The target is the ThiS protein from Bacillales.

Target sequence: MKLFINGEEMIVPDDVTNVEQLLAYFKLNNKVGIVERNQVIVDRSLHAEEAVTNEDRIEIVQFVGGG

Starting nanobody, numbered sequentially along the chain: QVQLQESGGGLVQPGGSLRLSCAASGSISSFNAHGWYRQAPGKQRELVAAIFKSGRTYYADSVKGRFTISRDNAKNTVYLQMNSLKPEDTAVYYCTAVDVREDREYWGQGTQVTVSS

The two are predicted to dock like this:
């Protein structure tokens, strides 16, 4: 499927179906951050329940510089 | 290019308080998040507090209830209020800012905090 992630178009495998799987696909599932889907914050407890669909606009804000 | 400058570090007694400031050379309202890292000698750098553009915050377990992050968009400044300081809080503290559109995490030069009698 096609997603817009942080303003960039990306092709993601169709077996990525929710926000939790999307974060895992990019290896971001252990980082401190916030995910917005179509300008709505997806609560961390709901990542596995929030579906991602073709042409969704996803914003992933994370801190990656810490060890 | 954005520059971040920390201030407010220093020497303080256990149980004391400090307020760190992080001034940005440009508008902080364009950043998606701000954070404070710390690094003690011989340890890995750790994120201790963060504030997101939405207003949501994060705190490491070691500082919850003692540290408070805030921001003042009009002053282009992010603050870290540190209360009930302990010797294990001794570290260099770094301010950071996240810009997801440029895929950048900006860093200040750091300010030393020393908690000792």
């Amino acid at each position: 499927m096609k997603l817009f992630i942080n303003g960039e178009e990306m092709i993601v495998p169709d077996d990525v179906t929710n926000v939790e799987q999307l974060l895992a696909y990019f290896k971001l599932n252990n980082k401190v951050g916030i995910v917005e889907r179509n300008q709505v914050i997806v609560d961390r407890s709901l990542h596995a329940e929030e579906a991602v669909t073709n042409e969704d606009r996803i914003e992933i804000v994370q801190f990656v510089g810490g060890g | 290019q954005v520059q971040l400058q920390e201030s407010g570090g220093g020497l303080v007694q256990p149980g004391g308080s400090l307020r760190l400031s992080c001034a940005a050379s440009g508008s902080i309202s364009s950043f998606n998040a701000h954070g404070w890292y710390r690094q003690a000698p011989g340890k890995q750098r750790e994120l201790v507090a963060a504030i997101f553009k939405s207003g949501r915050t994060y705190y490491a377990d070691s500082v919850k209830g003692r540290f408070t992050i805030s921001r003042d968009n009009a002053k282009n400044t992010v603050y870290l209020q540190m209360n009930s300081l302990k010797p294990e809080d001794t570290a260099v503290y770094y301010c950071t800012a996240v810009d997801v559109r440029e895929d950048r995490e900006y860093w200040g030069q750091g300010t030393q905090v020393t908690v000792s009698s």

All structures and effects described here are computed predictions, and none has been checked by experiment.

## Trial 1

N32K/E105Q is likely a large setback. In the template, binder Asn32 lies against target Val61, and binder Glu105 hydrogen-bonds to the backbone of target Val64 and Gly65. The variant cannot be placed reliably, so neither edit can be singled out.

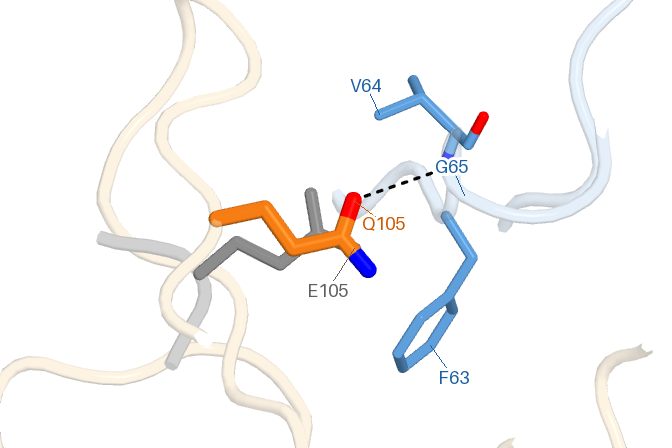
E105Q beside target Phe63, Val64 and Gly65, with the old side chain gray, the new one orange and target residues blue. Dashes in these pictures mark polar contacts in a single prediction; the discussion ignores those that don't recur across predictions.

## Trial 2

With Y58H, predicted binding comes out far weaker than for the template. Binder Tyr58, in CDR2, rests on target Val32. The smaller, more polar histidine may cover this hydrophobic residue poorly, although no dependable pose is available to show it.

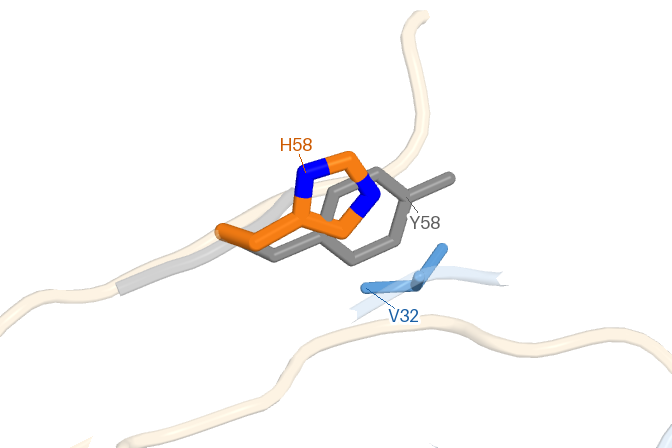
Y58H near target Val32, with the variant laid onto the template's pose.

## Trial 3

The S54A variant is predicted to bind far less tightly than the template, and its placement is uncertain. Binder Ser54 only grazes target Ile34 and Ile41, so the contacts do not explain the cost of removing its hydroxyl.

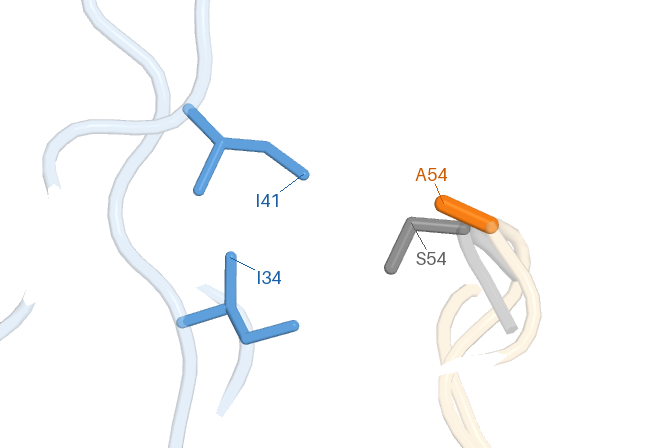
S54A near target Ile34 and Ile41, overlaid on the template's pose.

## Trial 4

H34L greatly loosens the predicted hold on the target and leaves no reliable pose. Binder His34, in CDR1, makes only marginal contact with target Phe63, so its role may lie in supporting the binder's own structure.

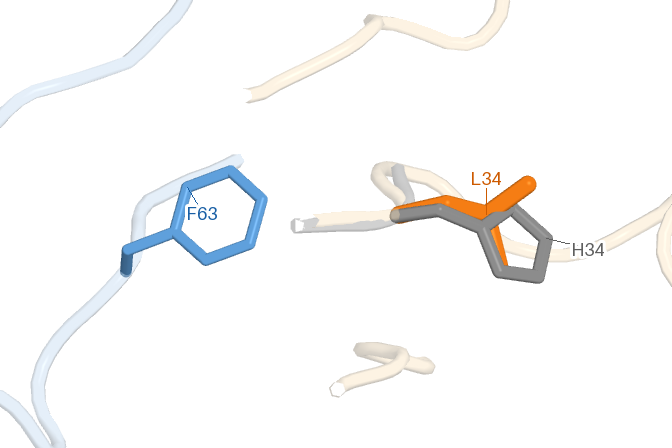
H34L near target Phe63, overlaid on the template's pose.

## Trial 5

F52M/R56P/Y58W is likely an improvement and becomes the template. Binder Phe52 contacted target Gly33, Ile34, Val61 and Phe63, whereas methionine keeps Ile34 and Val61 and reaches Glu36 and Ile41. Binder Pro56 gives up arginine's contact with target Ile34 and its salt bridge to Asp43, settling against Glu36, Gln39 and Ile41. Binder Trp58 covers target Ile34 and Ile41 in place of Val32.

Elsewhere, binder Ser54 gains a hydrogen bond to target Glu36, and binder Ala33 and Val98 meet target Val61 as binder Asn32 withdraws. Better burial of the target's isoleucines plausibly helps, but the edits are not separated.

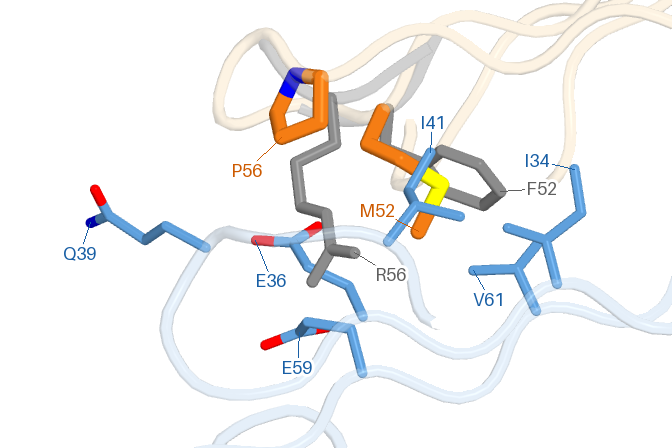
F52M and R56P among target Ile34, Glu36, Gln39, Ile41, Glu59 and Val61, with the old binder laid onto the new pose.

## Trial 6

With G35R/V98I, predicted binding is much weaker, and no trustworthy pose emerges. Binder Gly35 lies at the edge of target Phe63, while binder Val98 contacts target Val61 and Phe63. Both replacements add bulk, and either could crowd this region.

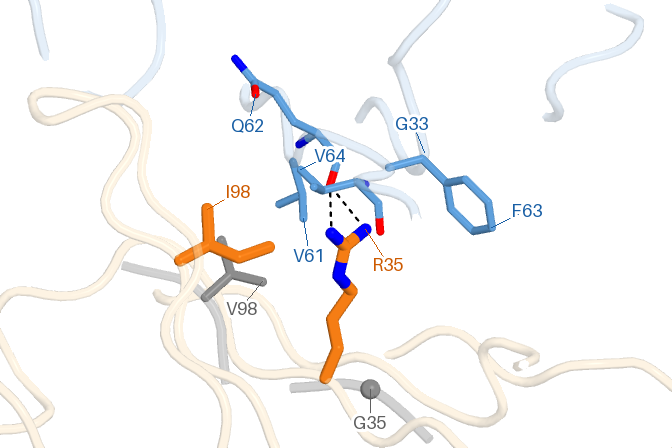
V98I and G35R near target Gly33, Val61, Gln62, Phe63 and Val64.

## Trial 7

The E105Q variant is expected to bind about as tightly as the template and is not kept. Of glutamate's backbone hydrogen bonds to target Val64 and Gly65, glutamine retains the one to Val64, and it lies against Phe63 and Val64. Binder Thr96 gains contact with target Phe63, but binder Tyr37 loses its bond to target Gly65. The charge at binder position 105 appears dispensable here.

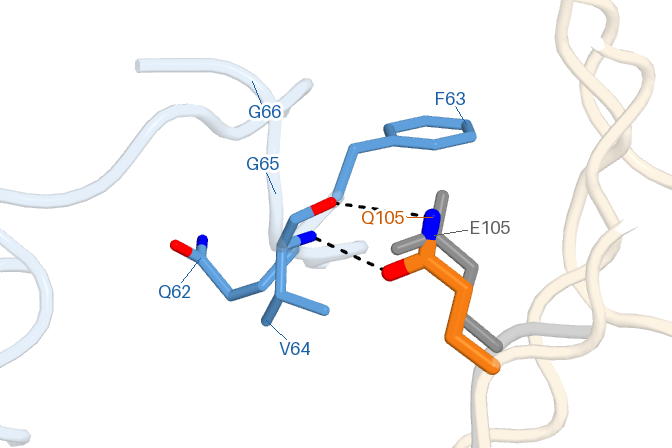
E105Q beside target Gln62 through Gly66.

## Trial 8

S54H/P56L/E105W loosens the predicted hold. Binder His54 lacks serine's hydrogen bond to target Glu36, and binder Leu56 trades target Gln39 for Val40. Binder Trp105 bonds to the target backbone at Gln62 instead of Val64 and Gly65, while binder Tyr37 parts from Gly65. These lost hydrogen bonds may account for the decline.

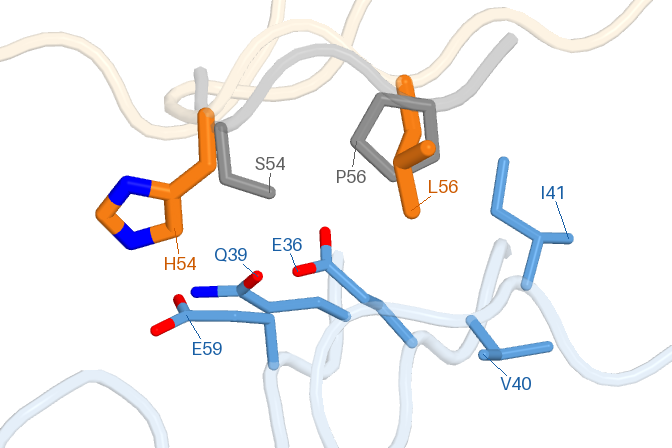
P56L and S54H near target Glu36, Gln39, Val40, Ile41 and Glu59.

## Trial 9

N32V/P56I/V100L is likely a major setback, with no reliable placement. In the template, binder Asn32 skims target Glu59 and Val61, binder Pro56 meets target Glu36, Gln39 and Ile41, and binder Val100 touches target Asn6. Losing proline's backbone constraint is one possible cause among several.

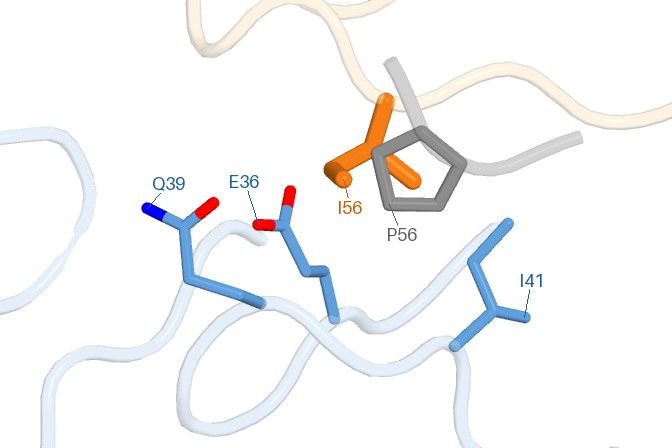
P56I near target Glu36, Gln39 and Ile41.

## Trial 10

With K53R/V100E, predicted binding comes out stronger, and this variant becomes the template. Binder Lys53 had no stable partner, whereas arginine forms a salt bridge with target Glu59. In CDR3, binder position 100 moves from target Asn6 to Val61, and its glutamate hydrogen-bonds to the backbone of target Gln62. Either new polar interaction could contribute.

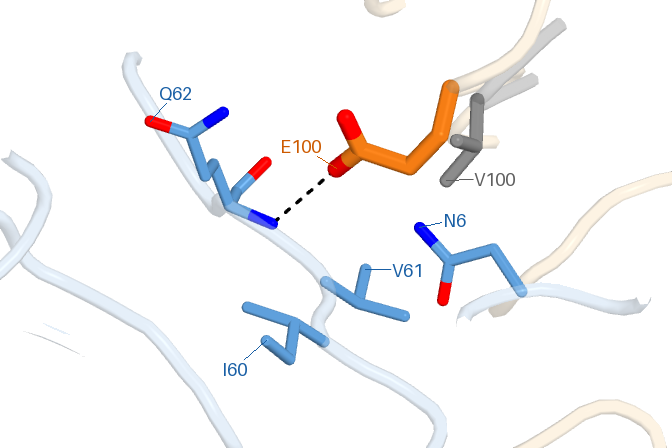
V100E among target Asn6, Ile60, Val61 and Gln62.

## Trial 11

The S54T/T96N/E105D variant is predicted to bind about as well as the template, which stays. Binder Thr54 preserves the hydrogen bond to target Glu36 and adds contact with Glu59. Binder Asn96, like threonine, hardly reaches target Phe63. The shorter binder Asp105 loses target Phe63 and the bond to Val64, and binder Tyr37 and Trp107 release target Gly65. Gains and losses may cancel.

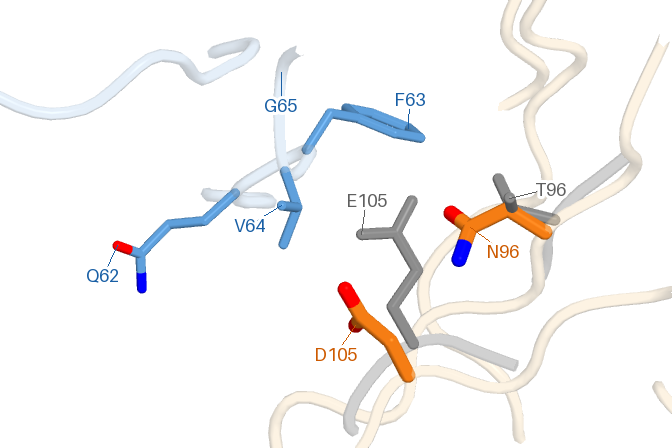
E105D and T96N near target Gln62, Phe63, Val64 and Gly65.

## Trial 12

M52L/E105Q weakens the modelled hold. Binder Leu52 contacts target Ile34, Glu36, Ile41 and Val61, as methionine did, and binder Gln105 keeps the bond to target Val64, so the contacts offer no clear explanation. E105Q alone was neutral on an earlier template, which tentatively points to a poorer fit for branched leucine.

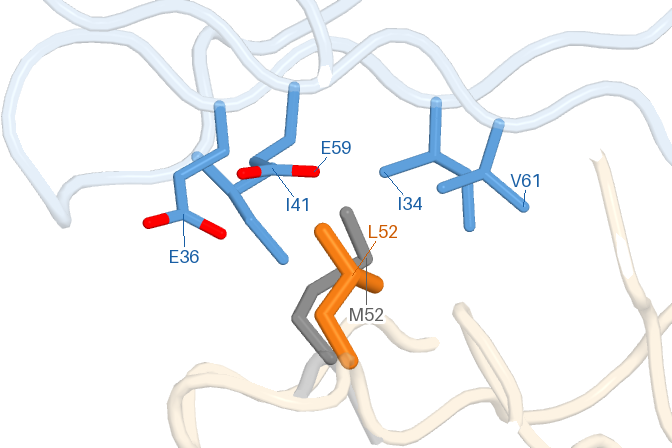
M52L among target Ile34, Glu36, Ile41, Glu59 and Val61.

## Trial 13

A50L is likely a large setback. Binder Ala50 sits against target Phe63, and leucine reaches Ile34 as well. However, binder Ala33 loses Phe63, and binder Tyr37 loses its hydrogen bond to target Gly65. The added bulk probably unseats Phe63 and the segment following it.

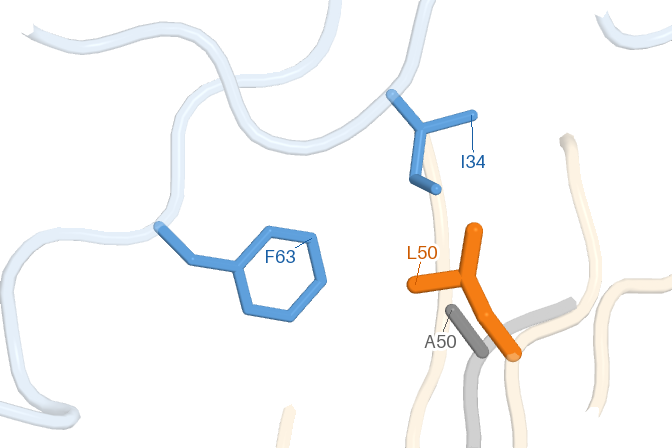
A50L beside target Ile34 and Phe63.

## Trial 14

With N32Y/A50L, predicted binding falls far below the template's. Binder Tyr32 rests on target Asn6, which asparagine only brushed. The losses seen with A50L alone recur, and binder Met52 also leaves target Ile34. The tyrosine evidently does not compensate for the leucine.

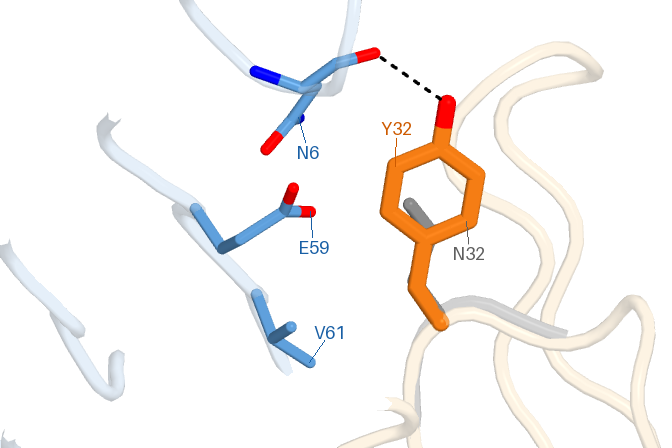
N32Y near target Asn6, Glu59 and Val61.

## Trial 15

The G35S/P56V variant is expected to bind less tightly than the template. Binder Ser35 presses closer to target Phe63 than glycine did, and binder Val56 retains proline's partners, target Glu36, Gln39 and Ile41. Binder Met52 loses target Ile41. Crowding near Phe63 or a change in CDR2 shape could be responsible.

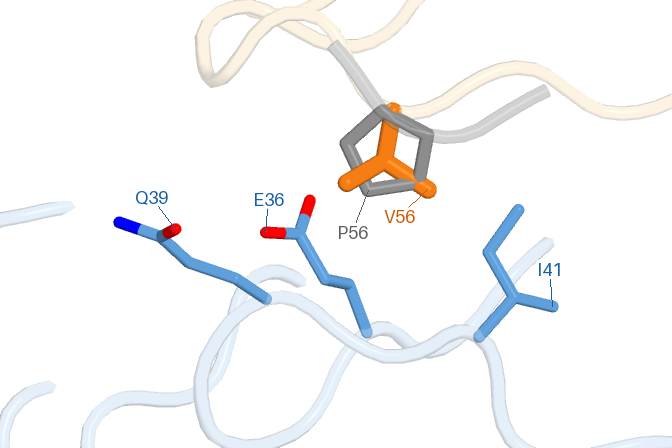
P56V beside target Glu36, Gln39 and Ile41.

## Trial 16

S54T tightens the predicted hold and is carried forward. Threonine keeps serine's hydrogen bond to target Glu36 and adds contact with Glu59, plausibly through its extra methyl group. Binder Glu100 also gains contact with target Gln62, while binder Met52 loses Glu36. The result suggests that T96N/E105D masked this benefit in trial 11.

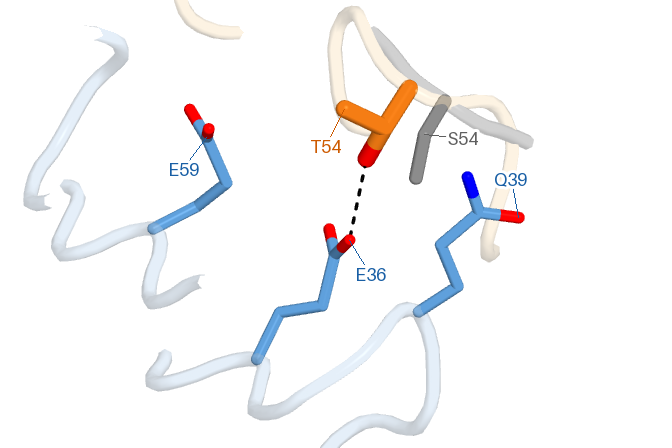
S54T near target Glu36, Gln39 and Glu59.

## Trial 17

A33D/P56L/V98Y is likely a severe setback and yields no dependable pose. Binder Ala33 and Val98 both contact target Val61 and Phe63, a hydrophobic surface that probably accommodates a carboxylate or a bulky ring poorly. Binder Pro56, against target Glu36, Gln39 and Ile41, is also lost, so the cause remains unresolved.

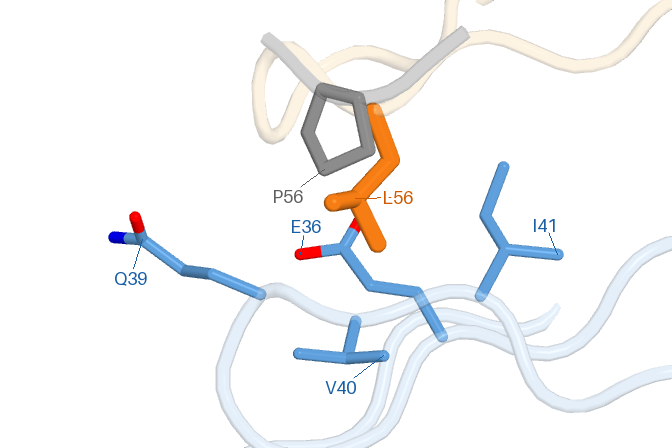
P56L near target Glu36, Gln39, Val40 and Ile41, overlaid on the template's pose.

## Final design

The best design comes from trial 16 and carries F52M/K53R/S54T/R56P/Y58W/V100E. It is predicted to bind far better than the starting nanobody, with moderate confidence in the modelled interface.

Final sequence: QVQLQESGGGLVQPGGSLRLSCAASGSISSFNAHGWYRQAPGKQRELVAAIMRTGPTWYADSVKGRFTISRDNAKNTVYLQMNSLKPEDTAVYYCTAVDEREDREYWGQGTQVTVSS

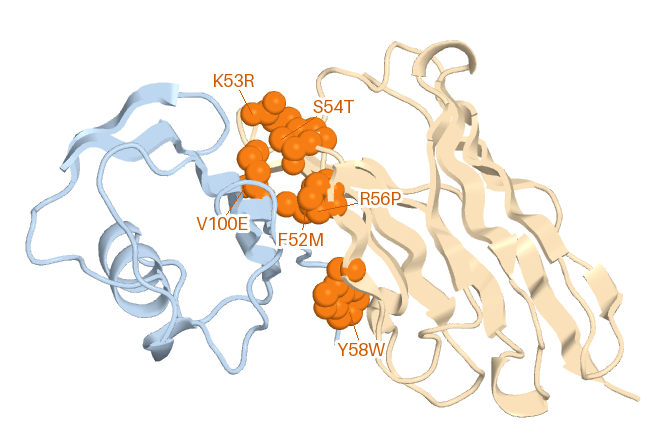
The final complex, with the target pale blue, the binder pale orange and side chains that differ from the start as orange spheres.

## What the target favors

The predictions favor a close, largely hydrophobic fit around target Val61 and Phe63. Binder Ala33 and Val98 contact both, while Tyr37, Leu47 and Ala50 help enclose Phe63. Binder position 50 should stay small. Enlarging positions 33, 35 or 98 also accompanies losses, although only in combined edits.

Target Ile34 and Ile41 are best covered by binder Met52 and Trp58, with Pro56 alongside. Every variant replacing that proline fares worse, though none changes it alone. The neighboring acidic residues suit polar partners: a small hydroxyl side chain at binder position 54, preferably threonine, for target Glu36, and binder Arg53 and Arg101 for salt bridges with target Glu59 and Glu8, respectively.

The target backbone from Gln62 to Gly65 takes hydrogen bonds from binder Glu100, Glu105 and Tyr37, with binder Trp107 resting against Gly65. At binder position 105, reach appears to matter more than charge. The predictions argue against giving up these bonds, crowding target Phe63, or assuming that lightly contacting residues such as binder His34 are free to change.